# Substitutions at an antibody interface with a Xanthomonas acetyltransferase

The target is an acetyltransferase from Xanthomonas campestris pv. translucens, represented by a sequence that may cover only one domain. Its site consists of loops in which glycines and alanines lie among larger hydrophobic, polar and charged residues. The binder is an antibody Fv, comprising VH and VL.

Target sequence: MVGAGAIIGAHCDIAYNAWIGTAAVLEHGAKIGASAWIDAGVFVGAQAVIGSHATLGRRVDIAAGVRVGKRCTVDVRGCYRSDIAVGTHHLATLRTPVVIIDG

Starting design: VH: EVQLQQSGADLVKPGASVKLSCTASGFSLTNLIIHWVKQRPEQGLEWIGRIQPMIGRIKYDPKFQGKATITTDTSSNTAYLQLSSLTSEDTAVYYCASYTVKNNPITTYWGQGTSVTVSS VL: DIQMTQSPASLSASVGETVTITCRASGNLYNVLAWYQQKQGKSPQLLVYSASNLADGVPSRFSGSGSGTQYSLKINSLQPEDFGSYYCQHYSYRSWTFGGGTKLEIK

The two are predicted to dock like this:
């Protein structure tokens, strides 16, 4: 599923049942895991890897080369420059750790 | 095939503003990211900024923050670059540009450039 | 943001010579790097994309190489039409960065 205005760079790999939201941008070589949810306006940097069943909230920015683990929920808008461990939940109303590196 | 057609040359006075246009044909502007590039006489290429028209997402190089304003009109498939408070440093050719990935390889699109001359 | 240093700034060479232009970046580009040729009065024209892929219609005497933070453009057996300006570019959808340019002149 690819939303209107989404931009997909060269050599991206998008696995089955992945959702690519409106105006999301996948840079060169980005890999999107099965059933991952990439919400509207997300940037996925060059060669970044989004794990299966991960959810990236609106306008989340994943830096180049970053790996987001399976089943993560990243709901806090920001630029993420470090890998995100499997099963991590970053929700605006939760007190889970948030890895935000300035962009 | 996508083509980017730019507005014609401008001669303007210091302190004025100018608004340059870049009209896409062969592709909807909402499927592109439009970049603007400045080139002063005998100088290199300087990135000004870009817009993602689908959602109005804009980024400027810090050097052009406050000088440049990038907008779009999706109904006319046109992007705009407005330059304010013009000085002799703004005398340059201005390009709009984009690229897309179609069946690999990457395809780049550059407008023909618009010459802006600032003189008293 | 990524900064790019291109060298040399100018280069004089004779037809038939081989020249190399380099571009260094402040961070890993993941091969998202292009080379352009610009003739006086014209828009830049793509020579190389993804660090090493020749654009359609570009003669095989042009080649790009490199990875990470260091990239090069090589022109074998220079022809009269190869003189002009050359630029490296990081072409992210996020932002663009150009090298300072190399003016290639007839010796």
């Amino acid at each position: 599923m690819v939303g209107a205005g989404a931009i997909i760079g060269a050599h991206c790999d998008i696995a089955y049942n992945a959702w690519i939201g409106t105006a999301a941008v996948l840079e060169h070589g980005a890999k999107i895991g099965a059933s991952a949810w990439i919400d509207a306006g997300v940037f996925v940097g060059a060669q970044a890897v989004i794990g299966s069943h991960a959810t990236l909230g609106r306008r989340v920015d994943i830096a180049a080369g970053v790996r987001v683990g399976k089943r993560c929920t990243v709901d806090v808008r920001g630029c993420y420059r470090s890998d995100i461990a499997v099963g991590t939940h970053h929700l605006a109303t939760l007190r889970t750790p948030v890895v935000i590196i300035d962009g | 095939e996508v083509q980017l057609q730019q507005s014609g040359a401008d001669l303007v006075k210091p302190g004025a503003s100018v608004k340059l246009s870049c009209t896409a044909s062969g592709f909807s502007l909402t499927n592109l990211i439009i970049h603007w590039v400045k080139q002063r006489p005998e100088q290199g290429l300087e990135w000004i900024g870009r817009i993602q028209p689908m959602i109005g997402r804009i980024k400027y190089d810090p050097k052009f923050q406050g000088k440049a304003t990038i907008t779009t009109d999706t109904s006319s498939n046109t992007a705009y670059l407005q330059l304010s408070s013009l000085t002799s440093e703004d005398t340059a050719v201005y390009y709009c540009a984009s690229y897309t990935v179609k069946n690999n390889p990457i395809t780049t699109y550059w407008g023909q450039g618009t010459s802006v001359t600032v003189s008293s | 943001d990524i900064q790019m240093t291109q060298s040399p700034a100018s280069l004089s060479a004779s037809v038939g010579e081989t020249v190399t232009i380099t571009c260094r970046a402040s961070g890993n580009l993941y091969n998202v790097l292009a080379w352009y040729q610009q003739k006086q009065g014209k828009s830049p024209q793509l020579l190389v994309y993804s660090a090493s892929n020749l654009a359609d219609g570009v003669p095989s005497r042009f080649s790009g190489s490199g990875s990470g933070t260091q990239y090069s453009l090589k022109i074998n057996s220079l022809q009269p039409e190869d003189f002009g300006s050359y630029y490296c570019q990081h072409y992210s959808y996020r932002s663009w960065t150009f090298g300072g340019g190399t003016k290639l002149e007839i010796k």

Numbering runs sequentially along each chain rather than following an antibody convention. Initially, VH meets the target around I7, H11, A23 and G41, while VL covers E27, H28, Q47 and D61, and both reach F43.

All structures and effects on binding described here are inferred by computation, not observed experimentally. Each step alters the baseline, meaning the best design so far, and is judged against it.

## 1. VL Y30L

VL Y30, in CDR-L1, rests against target Q47, A64 and G65. With leucine in its place, the modelled interface deteriorates, and tyrosine stays. The variant cannot be positioned reliably, so its contacts are unknown, but a flat ring may cover this shallow patch better than a shorter, branched side chain.

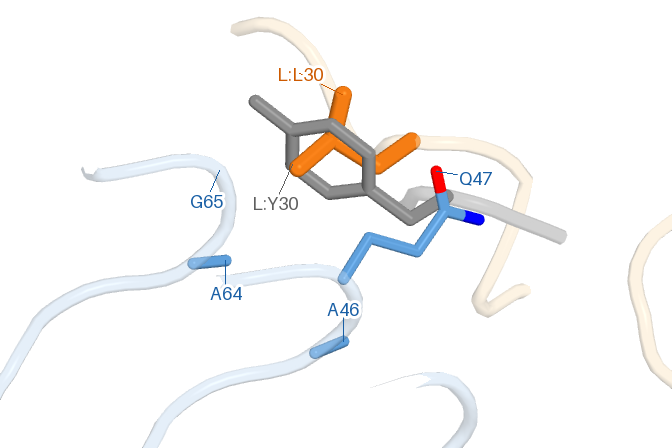
VL Y30L is shown near target A46, Q47, A64 and G65, with the old side chain gray, the new one orange and target residues blue. Here and below, any dashes link polar atoms that lie close in one sampled model; a bond that most other predictions lack is treated as absent in the text.

## 2. VH I55L

This substitution exchanges the CDR-H2 isoleucine touching target A23 for its isomer. The modelled interface improves, and VH I55L enters the baseline. Leucine touches the same alanine, so the contacts alone do not explain the gain. Moving the branch point away from the backbone may allow a more comfortable fit.

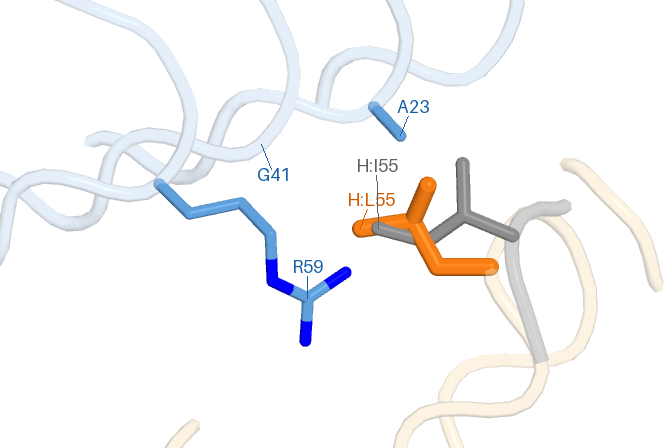
VH I55L is shown with target A23, G41 and R59.

## 3. VL V32Y

A large aromatic residue replaces the CDR-L1 valine lying against target H28. The modelled interface deteriorates sharply, so valine is retained. Tyrosine still meets H28, but hydrogen bonds from VH N104 to target H11 and from VL Y30 to target Q47 disappear, as does the contact between VL Y30 and target G65. The added bulk probably displaces neighbouring parts of the interface.

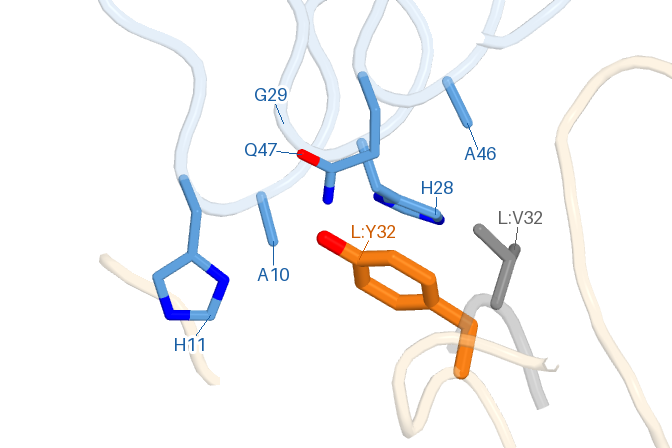
VL V32Y appears among target residues including H11, H28 and Q47.

## 4. VH R57F/VL Y91T/VL Y93H

In the baseline, VH R57 hydrogen-bonds to the backbone of target G41 and leans on F43, while VL Y91 touches target H28. VL Y93 spans target I7, G9, V25, E27 and H28, with a hydrogen bond from its backbone to E27. Together, the substitutions make the modelled interface deteriorate greatly, and none is kept. No dependable bound arrangement emerges. Losing arginine's hydrogen bond or shrinking either CDR-L3 tyrosine could be responsible, but the effects cannot be separated.

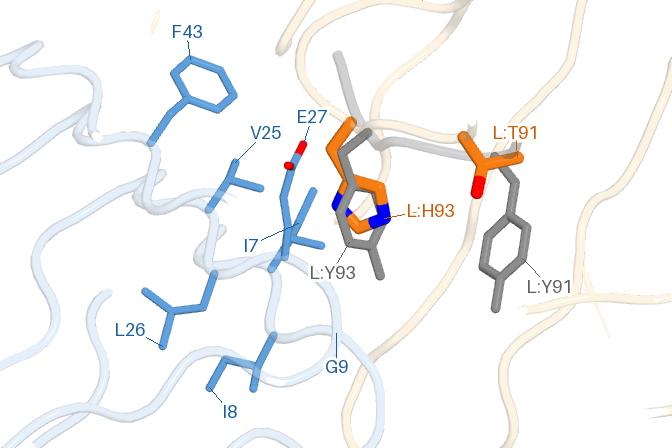
VL Y91T/VL Y93H is shown with target residues including I7, V25, E27 and F43.

## 5. VL Y91H

Here VL Y91, which contacts target H28, changes alone to histidine. The result is an improved modelled interface, and the substitution joins VH I55L in the baseline. Histidine preserves the packing and adds a hydrogen bond to H28, although VH N104 loses its packing against target H11. A compact ring with hydrogen-bonding nitrogens may suit this polar partner better than tyrosine does.

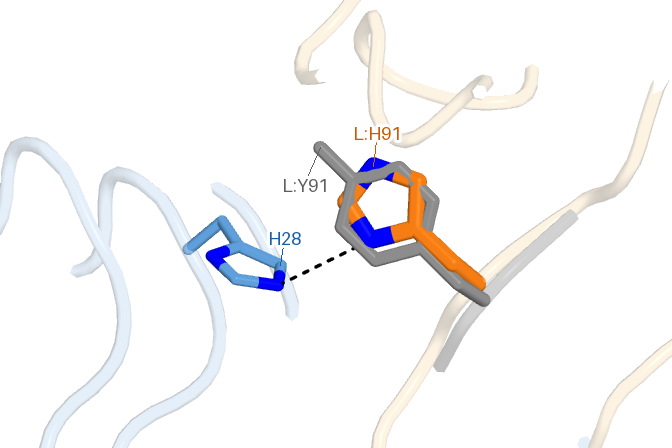
VL Y91H is shown beside target H28.

## 6. VH Y99H/VH N104K/VL Y93G

In CDR-H3, VH Y99 both packs against and hydrogen-bonds to target H28, whereas VH N104 only grazes target A10 and H11. VL Y93 now reaches target F43 as well as its earlier partners. The modelled interface deteriorates severely, leaving the baseline unchanged. The new contacts are too uncertain to describe. Removing the broadly engaged VL ring would plausibly leave a gap and loosen its loop, though either VH substitution may contribute.

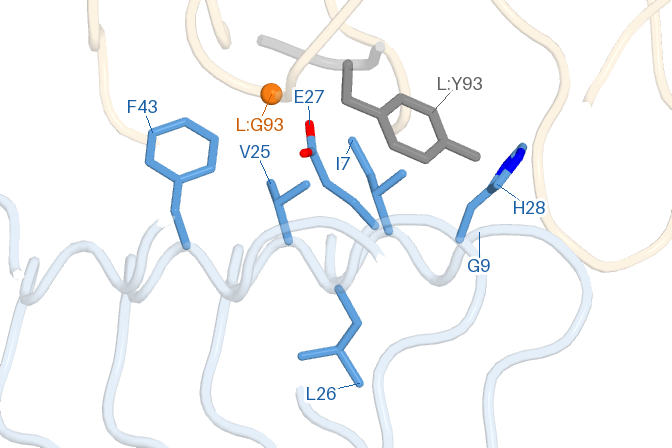
VL Y93G appears with target residues including I7, V25, E27, H28 and F43.

## 7. VL Y49T

The framework residue VL Y49 makes only marginal contact with target H11. When it becomes threonine, the modelled interface deteriorates, and the substitution is dropped. Threonine has no persistent target contact, while VH R57 gains packing against target F43 and VL R94 gains a salt bridge to target E27. These changes do not readily explain the decline; the tyrosine may help support nearby binding loops.

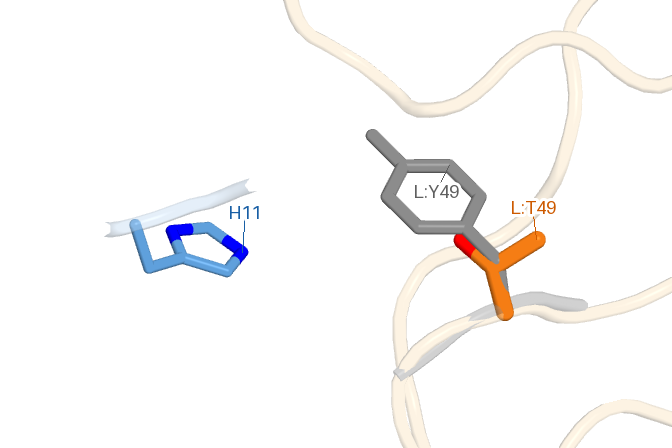
VL Y49T is shown with target H11.

## 8. VH I33Y/VH K59R/VH N104Y

VH I33, in CDR-H1, sits against target I7. VH K59 has no lasting contact with the target, and VH N104 brushes target A10 and H11. A large deterioration of the modelled interface follows, and the baseline stands. The variant has no reliable placement. The bulky tyrosines may crowd the target loops, but no single substitution can be blamed.

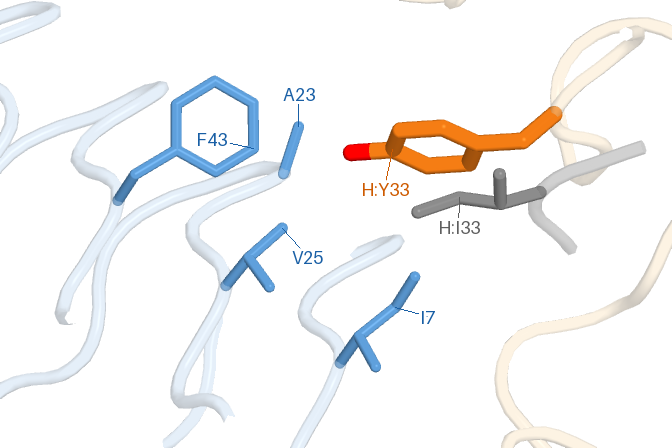
VH I33Y is shown with target I7, A23, V25 and F43.

## 9. VL Y93F

This step removes the hydroxyl from the ring that contacts target I7, G9, V25, E27, H28 and F43. The modelled interface is essentially unchanged, so the baseline keeps tyrosine. Phenylalanine preserves all that packing and the backbone hydrogen bond to E27, while VL S50 gains a hydrogen bond to target H11. The ring and backbone appear to do the work, leaving the hydroxyl dispensable.

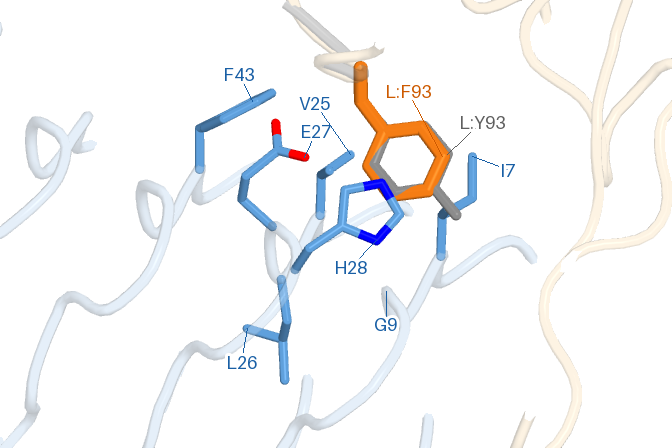
VL Y93F appears among target I7, G9, V25, L26, E27, H28 and F43.

## 10. VH L55R

A long, positively charged side chain replaces the leucine beside target A23. The modelled interface deteriorates markedly, and leucine remains. Arginine contacts both A23 and target G41, and VH V101 newly touches target I8, so lost contacts do not account for the outcome. One possible cost is the partial burial of a charge without an acidic partner.

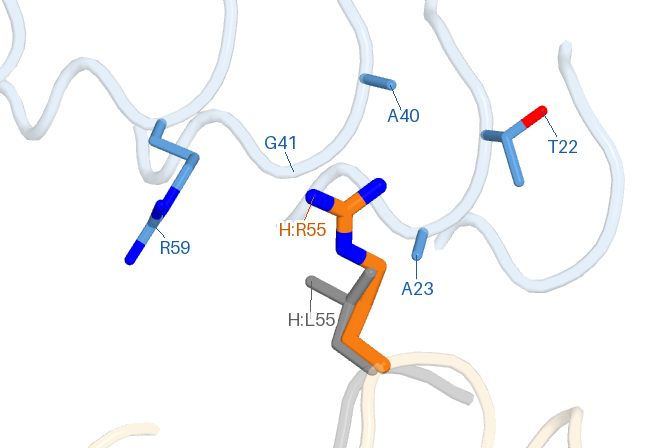
VH L55R is shown with target T22, A23, A40, G41 and R59.

## 11. VL Y30F

VL Y30 covers target Q47, A64 and G65 and hydrogen-bonds to Q47 through its own backbone. With phenylalanine, the modelled interface holds steady, and the substitution is not adopted. Every one of these interactions survives. Set beside the leucine of step 1, this suggests that aromatic shape matters more than the hydroxyl.

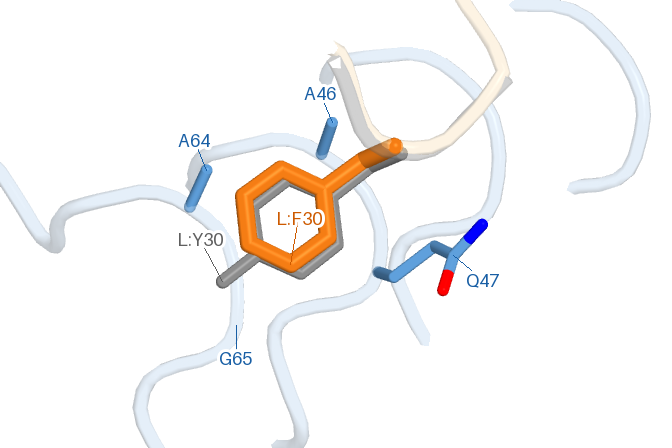
VL Y30F is shown near target A46, Q47, A64 and G65.

## 12. VH Q52I/VL V32A/VL S95P

VH Q52 hydrogen-bonds to the backbone of target A23, VL V32 touches target H28, and VL S95 has no consistent target partner. The modelled interface deteriorates steeply, and the combination is discarded. Its bound geometry is uncertain. Isoleucine cannot supply glutamine's side-chain hydrogen bond, alanine offers less packing surface, and proline may reshape CDR-L3; any of these could contribute.

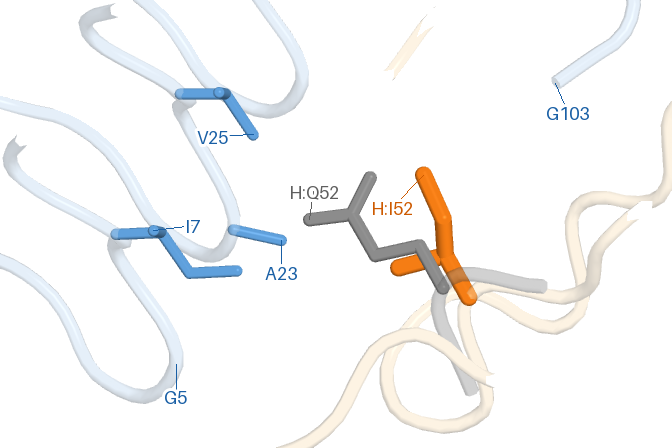
VH Q52I appears with target G5, I7, A23, V25 and G103.

## 13. VH Y99D/VH P105K/VL Y93F

Before this step, VH Y99 engages target H28 through packing and a hydrogen bond, VH P105 lacks stable target contact, and VL Y93 covers the patch around target I7, V25 and E27. The modelled interface improves, and all three substitutions pass into the baseline.

Neither VH D99 nor VH K105 contacts the target steadily. VL F93 keeps the tyrosine's interactions, and VL S50 gains a hydrogen bond to target H11. Because VL Y93F alone does the same in step 9 without benefit, the gain probably depends on one or both VH substitutions. They may alter the shape or electrostatics of CDR-H3, although the contacts do not establish this.

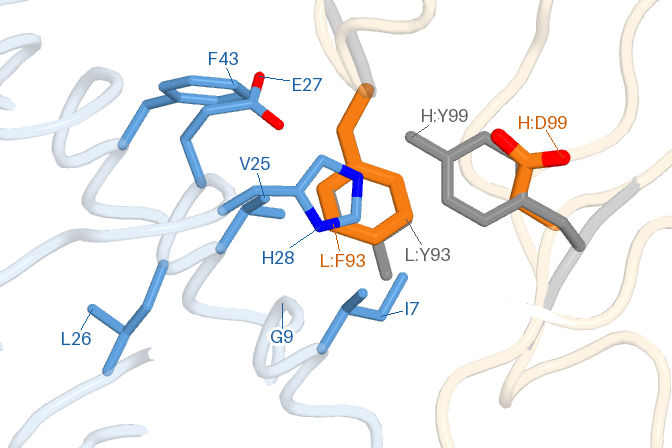
VH Y99D/VL Y93F is shown with target residues including I7, V25, E27, H28 and F43.

## 14. VH G56D

Aspartate replaces a CDR-H2 glycine that has no sustained contact with the target. There is no appreciable change in the modelled interface, and glycine stays. Aspartate likewise finds no target partner, which suggests that this position lies outside the binding surface.

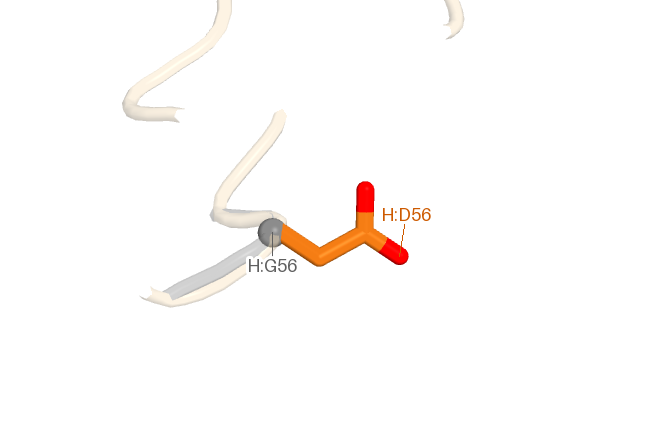
VH G56D is shown with no target residue near enough to be drawn.

## 15. VL Y30K/VL H91Y/VL R94W

VL Y30 lies against target Q47, A64 and G65, and VL H91 now touches target H28 without a hydrogen bond. VL R94 rests on target F43 and forms a salt bridge with D61. The modelled interface deteriorates substantially, so none of the substitutions is carried forward.

VL K30 retains only packing against target Q47, and VL Y91 still meets target H28. VL W94 touches target F43 and gains a backbone hydrogen bond to E27, but loses the salt bridge. Elsewhere, VH R57 pairs with target D61, VH L55 shifts from target R59 to G41, and VL F93 parts from target F43. Reduced aromatic coverage and rearranged charge pairing are plausible causes, though neither is isolated.

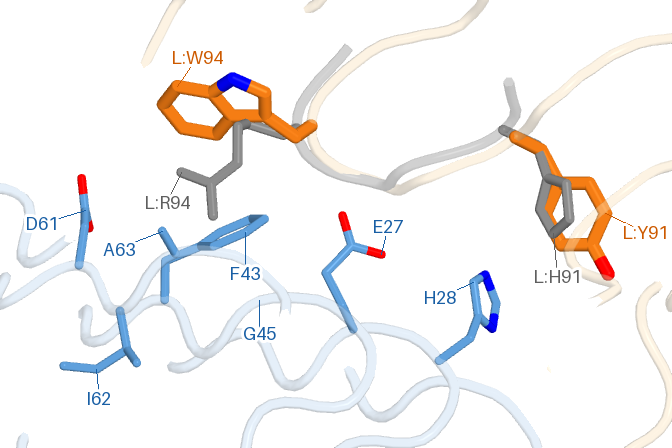
VL H91Y/VL R94W appears with target residues including E27, H28, F43 and D61.

## 16. VL Y30F

The substitution from step 11 recurs on the updated baseline, where VL Y30 still contacts target Q47, A64 and G65. Again the modelled interface is about the same, and tyrosine is kept. Phenylalanine reproduces the packing and the backbone hydrogen bond to Q47, supporting the inference that either ring serves.

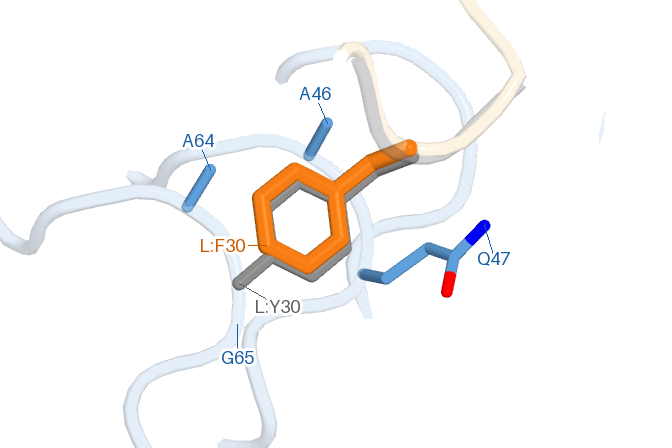
VL Y30F is shown alongside target A46, Q47, A64 and G65.

## The resulting design and the target's preferences

The best design overall comes from step 13 and carries VH I55L/Y99D/P105K and VL Y91H/Y93F. Its modelled interface is greatly improved over the start and is predicted with confidence.

Final design: VH: EVQLQQSGADLVKPGASVKLSCTASGFSLTNLIIHWVKQRPEQGLEWIGRIQPMLGRIKYDPKFQGKATITTDTSSNTAYLQLSSLTSEDTAVYYCASDTVKNNKITTYWGQGTSVTVSS VL: DIQMTQSPASLSASVGETVTITCRASGNLYNVLAWYQQKQGKSPQLLVYSASNLADGVPSRFSGSGSGTQYSLKINSLQPEDFGSYYCQHHSFRSWTFGGGTKLEIK

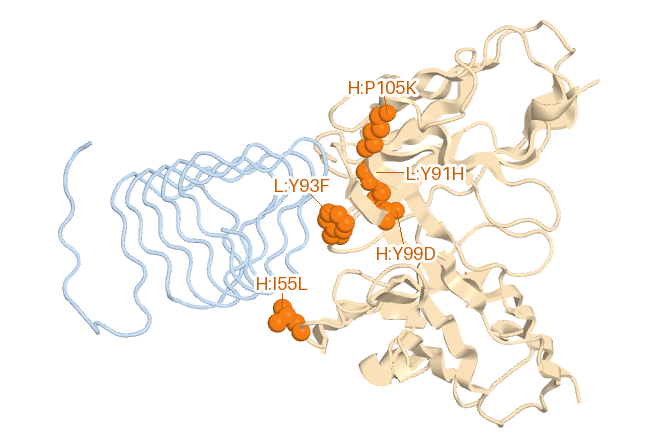
The whole final complex shows the target in pale blue and the binder in pale orange, with side chains that differ from the start as orange spheres.

On VL, the predictions favor tyrosine or phenylalanine at position 93, across the target patch around I7, V25 and F43, and at position 30, over target Q47, A64 and G65. Beside target H28, they favor compact residues: valine at VL 32 and histidine at VL 91. Polar contacts accompany this packing, linking VL S50, S92 and R94 to target H11, E27 and D61, respectively.

On VH, the predictions favor leucine at position 55, against target A23 and R59. The hydrophobic VH residues I33, M54, V101 and I106 supply further packing, while VH Q52, R57 and N104 hydrogen-bond to the target backbone, although their individual importance is untested. VH D99 and K105 are favored in combination despite lacking steady target contacts.

The substitutions most clearly disfavored are bulky tyrosine at VL 32 and charged arginine at VH 55, followed by leucine at VL 30 and threonine at VL 49. Overall, the predictions favor keeping broad aromatic coverage and fitting modest side chains against target A23 and H28, while avoiding added bulk or unpaired charge at those contacts.